Engineer: The target is the Bacillales ribosomal protein S18 acetylase RimI: MIVRRAEAGDERGMAAVHVESWKTTYRGIVSDKYLESLKIEEREESWKKGIFHTKAFVAEKERGIVGFANGGRERSGNYPGYDGELYAIYLLKECQGQGAGHELVRQVAIALNHMGFGAMLVRVLRNNPSRYFYEALGGIRIGTERIEIGGDLLEEWVYGWPDLNVLDDEGGEK

The starting minibinder is: SKAFEILNKNVKEVMFFIMIMSAEEVRKIAKDLKDYLFENFDLSEEEKEKVEETLQRLRSDAYFYRH

Modelled complex:
Amino acid sequence: MIVRRAEAGDERGMAAVHVESWKTTYRGIVSDKYLESLKIEEREESWKKGIFHTKAFVAEKERGIVGFANGGRERSGNYPGYDGELYAIYLLKECQGQGAGHELVRQVAIALNHMGFGAMLVRVLRNNPSRYFYEALGGIRIGTERIEIGGDLLEEWVYGWPDLNVLDDEGGEK
Amino acid sequence: SKAFEILNKNVKEVMFFIMIMSAEEVRKIAKDLKDYLFENFDLSEEEKEKVEETLQRLRSDAYFYRH
Repeated sequence: MIVRRAEAGDERGMAAVHVESWKTTYRGIVSDKYLESLKIEEREESWKKGIFHTKAFVAEKERGIVGFANGGRERSGNYPGYDGELYAIYLLKECQGQGAGHELVRQVAIALNHMGFGAMLVRVLRNNPSRYFYEALGGIRIGTERIEIGGDLLEEWVYGWPDLNVLDDEGGEK
Repeated sequence: SKAFEILNKNVKEVMFFIMIMSAEEVRKIAKDLKDYLFENFDLSEEEKEKVEETLQRLRSDAYFYRH
């Protein structure tokens, strides 16, 4: 498994992982109507427009893209000192537990550091068990937000890394 | 109709930038667009529902690219 910078041509694989991970991760949390409305072809077109708007990385196996992460400038402006943001990270379940998730986060953190950002945050739905992944990487809960997806009111937790260097010196767990 | 042409054009523009916009920005644009359309066009209740449905989708899509 290889983690590398996203390239033109990766959009279909990224969209497939993104849509499929949403449908499995958020089943029972986000409305079925919204989840069923997600179409890989439409999200592929969105990635074609925006793949280089963010710092995006893919995890790739022999058969194709199995994960991705992206990040950039923190979008809300509401968290002083946290100039960077991990926008999304997904890895197909079969490919978890091999250190690829940590490597994806590490690559985003390095890219944010090269932009001059020393810290980043991530948003995660409270009921998404992936929040434990952020805690295991040293993320600290710094806030809570209320949001609406598909008509459902949901709670997000915000995790921050006040010093991105903590993410750079580990090869992930084995 | 002209109202839906305006709606669809603005939704497309937001979707072009969706990956770098905050959810708050998307919500504000959606609200302002709704207010404009409801104030400047004589929309049926069915047309108002279509506008609301389209804008709810746009607001939800902001979170698709945030998680």

Analyst: Every structure and effect here is computed, and none has experimental confirmation.

Engineer: How does S60I, in binder helix 3, affect binding?

Analyst: Predicted binding is essentially unaltered, so Ser60 stays. Isoleucine still rests against the target's Tyr34 and Ile149 but loses the hydrogen bond to Gly150's backbone. New contacts from binder Met19 and Tyr63 may compensate.

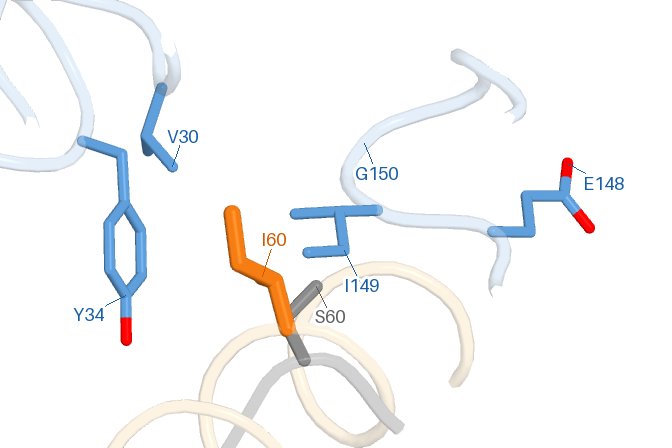
S60I near target Tyr34, Ile149 and Gly150, with the old side chain gray, the new one orange and target residues blue. Dashes in these pictures mark polar contacts in a single prediction; a bond that most other predictions lack is treated as absent in the text.

Engineer: Does E24P, in helix 2, reduce affinity?

Analyst: Yes, predicted affinity decreases. Glu24 only grazes target Asn78, and proline makes no lasting contact. So small a loss explains little; proline may disturb the helix.

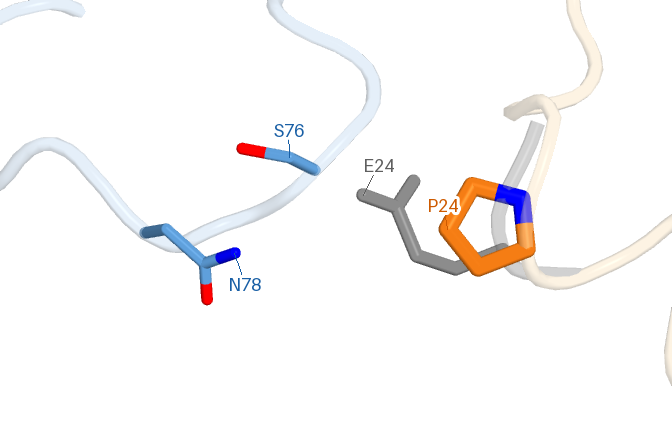
E24P beside target Ser76 and Asn78.

Engineer: What's the verdict on F64L, in helix 3?

Analyst: Favorable: stronger predicted binding, making this the working design. Leucine gives up phenylalanine's packing against target His18 and Val19 but keeps Trp22, Leu38, Arg43 and the backbone hydrogen bond to His18. Binder Tyr65 gains contacts with target Arg43 and Trp47, so the smaller residue may let its neighbors settle.

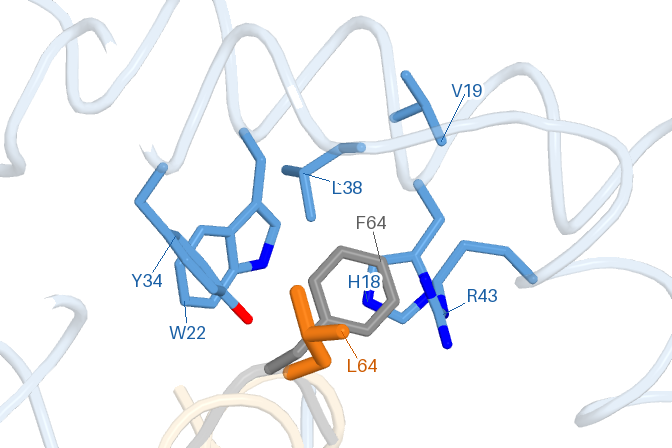
F64L among target His18, Val19, Trp22, Leu38 and Arg43.

Engineer: Does Q56E+L64Q, both in helix 3, leave binding unchanged?

Analyst: No, modelled binding drops sharply. Gln56 hardly reaches the target, whereas Glu56 sits near the like-charged Glu148. Gln64 hydrogen-bonds to target His18 and Tyr34 but loses Leu38. Repulsion or a polar group in a greasy site could be responsible.

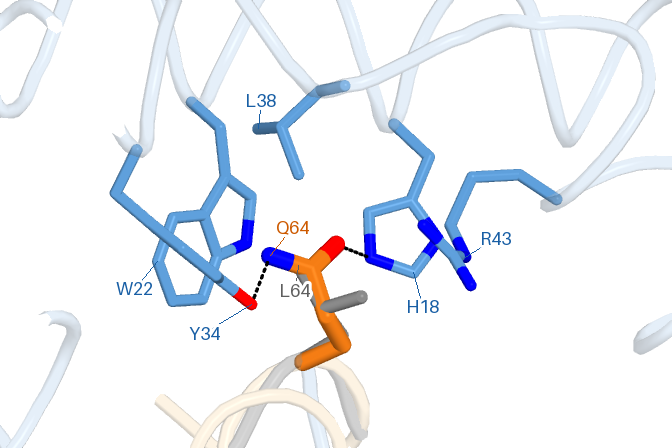
L64Q among target His18, Trp22, Tyr34, Leu38 and Arg43.

Engineer: Is D61P, in the same helix, a favorable change?

Analyst: No, it is predicted to be very unfavorable. Asp61 hydrogen-bonds to target Tyr34. Proline cannot, and may distort the helix, but the complex is too uncertain to read new contacts.

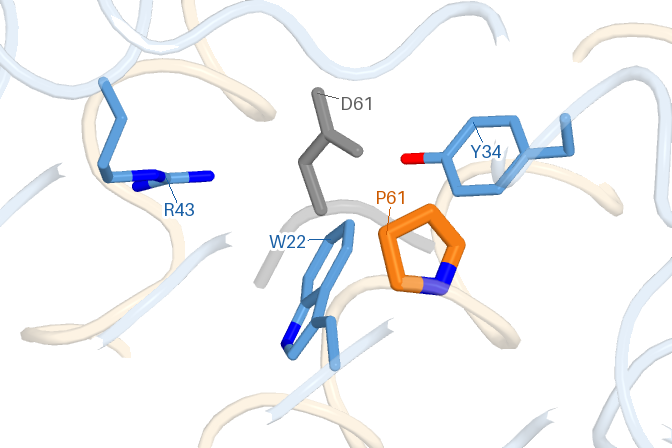
D61P near target Trp22, Tyr34 and Arg43.

Engineer: Does R57Y, one turn earlier, make a better or worse binder?

Analyst: A much worse one, as predicted. Arg57 forms a salt bridge with target Glu42 and a hydrogen bond to Ser37's backbone. Losing the charge plausibly matters, though the tyrosine variant cannot be placed reliably.

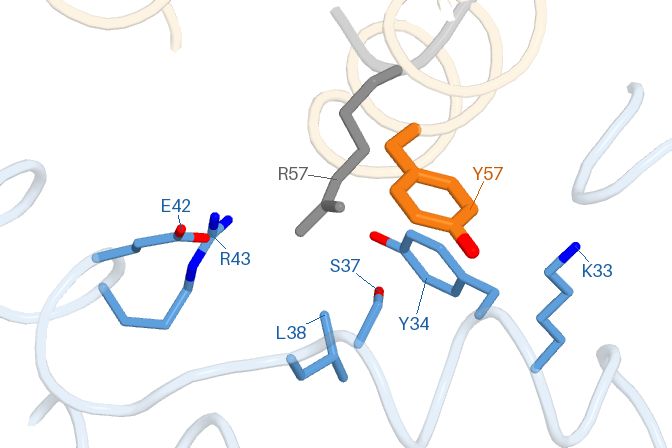
R57Y near target Ser37, Glu42 and Arg43.

Engineer: What does Q56I+R57K do to binding?

Analyst: Predicted binding is about the same, and neither edit is kept. Ile56 has no stable target contact. Lys57 loses the bond to target Ser37 but preserves the Glu42 salt bridge, suggesting that positive charge is what counts.

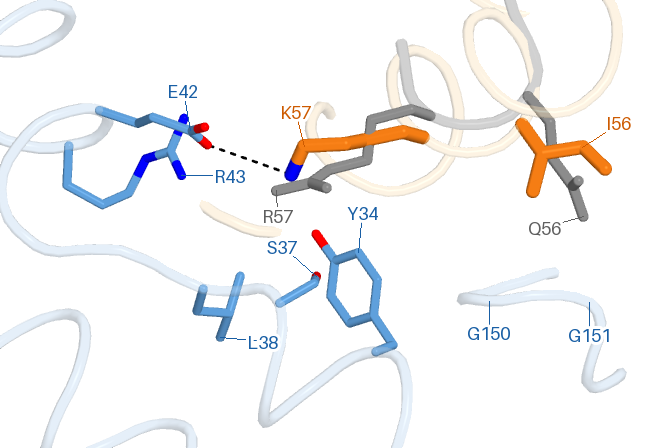
Q56I+R57K near target Ser37, Glu42, Gly150 and Gly151.

Engineer: Does L64I reduce affinity?

Analyst: Yes, computed affinity falls. Isoleucine keeps leucine's partners and adds packing against target His18 and Tyr34, so lost contacts are no explanation. Its branch near the backbone may suit the helix or pocket less well.

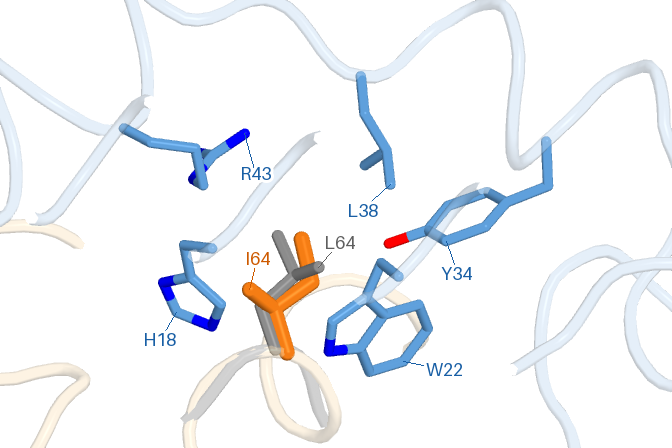
L64I among target His18, Trp22, Tyr34, Leu38 and Arg43.

Engineer: What's the verdict on L64A+R66M, the latter in the binder's tail?

Analyst: Unfavorable: far weaker predicted binding. Ala64 touches target Trp22 and Tyr34 but no longer Leu38 or Arg43. Met66 lies against Arg75, abandoning arginine's salt bridges to Glu145 and Glu156. Binder Arg57 also loses its salt bridge, and the two edits' effects cannot be separated.

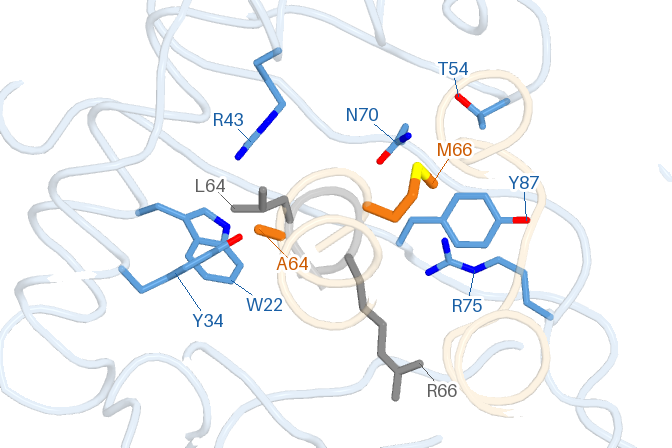
L64A+R66M near target Trp22, Tyr34 and Arg75, with the old binder laid onto the new pose.

Engineer: Does S22L, in the loop after helix 1, leave binding unchanged?

Analyst: No, predicted binding goes down steeply. Leucine keeps serine's contact with target Arg75 and adds Ser76, but binder Phe16 and Ile20 lose target His53. The extra bulk may displace helix 1.

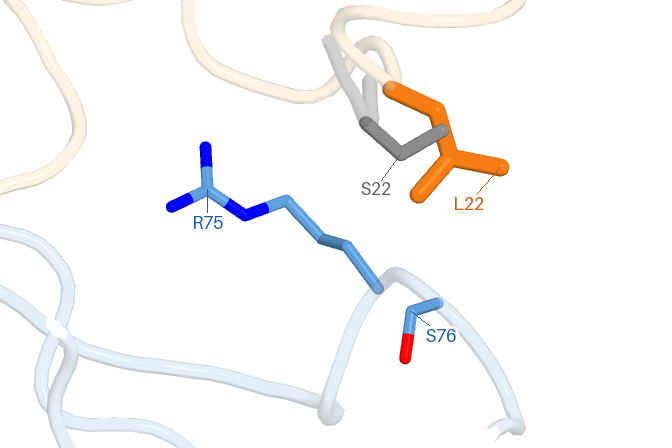
S22L beside target Arg75 and Ser76.

Engineer: Is F16N+S60D, in helices 1 and 3, a favorable change?

Analyst: Yes, the prediction is favorable, and both edits enter the working design. Asn16 adds a hydrogen bond to target Lys49 and releases His53, which binder Phe17 now touches. Asp60 keeps the Tyr34 packing and the bond to Gly150's backbone, loses a backbone bond to Tyr34, and picks up Ile149. Neither edit can be credited alone.

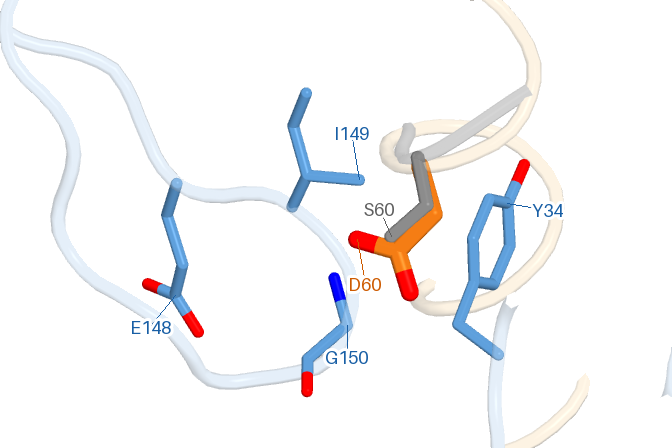
S60D near target Tyr34, Ile149 and Gly150.

Engineer: Does M19N, in helix 1, make a better or worse binder?

Analyst: A far worse one in the prediction. Met19 lies against target Ser46, Trp47 and Gly50. Asparagine trades that for a hydrogen bond to Arg43, keeping the backbone bond to Arg75. It is probably too short and polar to cover this patch.

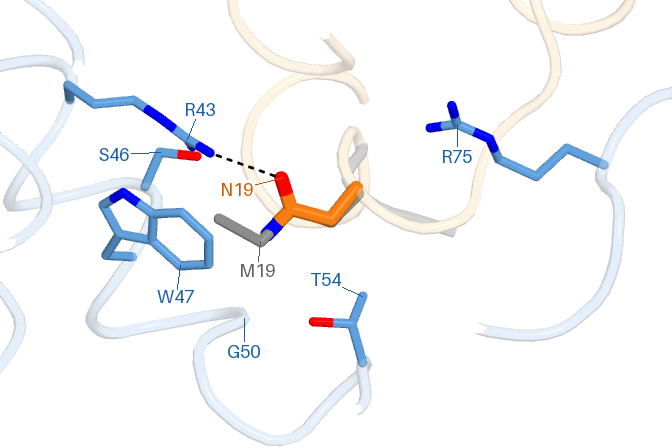
M19N near target Arg43, Ser46, Trp47 and Gly50.

Engineer: What is the consequence of M19Y?

Analyst: Greatly reduced predicted binding. Tyrosine keeps methionine's contacts and adds hydrogen bonds to target Arg43, Ser46 and Trp47. However, binder Tyr65 loses its bonds to target Ser46 and Arg75, so the rigid ring may crowd it.

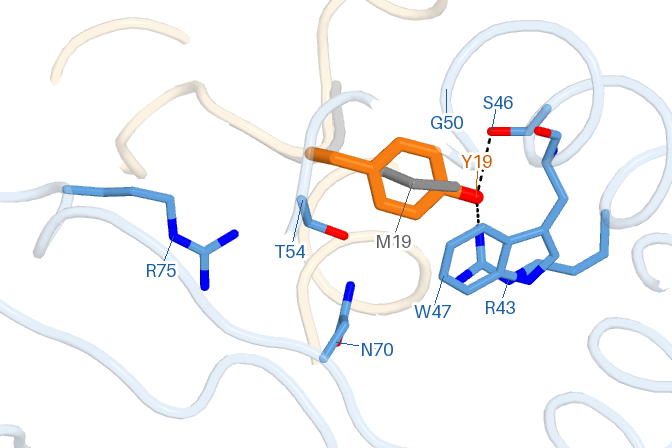
M19Y near target Arg43, Ser46, Trp47 and Arg75.

Engineer: Does L64F reduce affinity?

Analyst: Yes, predicted affinity decreases greatly. Phenylalanine regains packing against target His18 and Val19, but binder Tyr65 loses its bond to Arg43, and binder His67 loses Ile89 and Val124. Again, the ring seems to unsettle the tail.

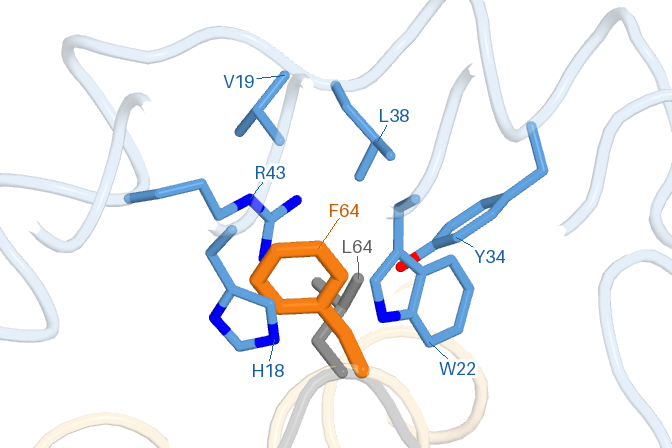
L64F among target His18, Val19, Trp22, Leu38 and Arg43.

Engineer: What's the verdict on H67N, at the binder's C-terminus?

Analyst: Favorable: predicted binding strengthens, and the edit is kept. His67 makes backbone bonds with target Tyr87, Ile89 and Tyr90 and hydrogen-bonds to Glu156. Asn67 gives up Tyr90 and Glu156, but its side chain bonds to the backbones of Tyr87, Ile89 and Arg123, while its own backbone engages Tyr26, Arg123, Leu125 and Asn128. A compact amide apparently suits these strands.

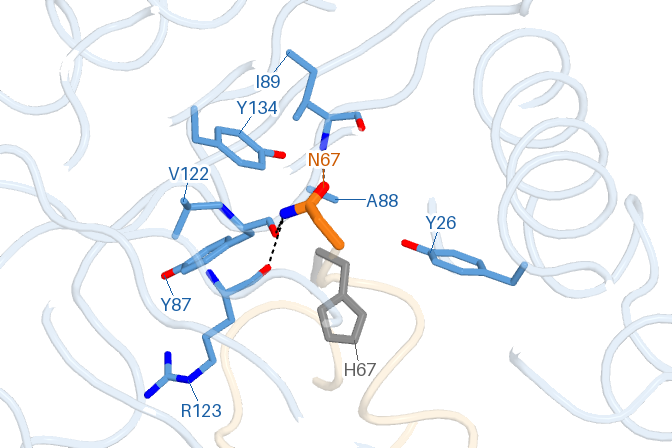
H67N near target Tyr26, Tyr87, Ile89 and Arg123.

Engineer: Which design is best overall, and what does this target want?

Analyst: The best carries F16N+S60D+F64L+H67N and is predicted to bind far better than the start, with a confidently modelled interface: SKAFEILNKNVKEVMNFIMIMSAEEVRKIAKDLKDYLFENFDLSEEEKEKVEETLQRLRDDAYLYRN

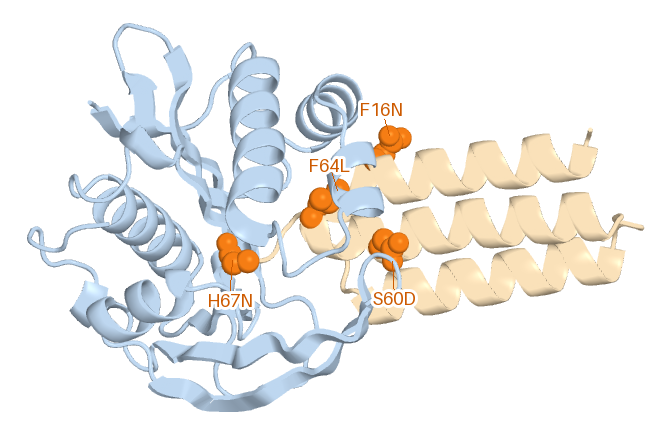
The whole final complex, with the target pale blue, the binder pale orange and side chains that differ from the start as orange spheres.

The predictions favor leucine at binder position 64 against target Trp22, Leu38 and Arg43, flexible methionine at 19 over Trp47, and asparagine at 67 to meet the strand backbones. They favor a positive charge at 57 for target Glu42, aspartate at 61 for Tyr34, and small serine at 22. Asn16 and Asp60 are supported only as a pair. Binder Tyr65 and Arg66 also carry the modelled interface, the latter through target Glu145 and Glu156, though neither is varied alone.

The predictions argue against proline at helical positions 24 and 61, tyrosine at 19 or 57, asparagine at 19, leucine at 22, and phenylalanine or isoleucine at 64. Added contacts at one position often accompany weaker predicted binding when other binder residues lose theirs.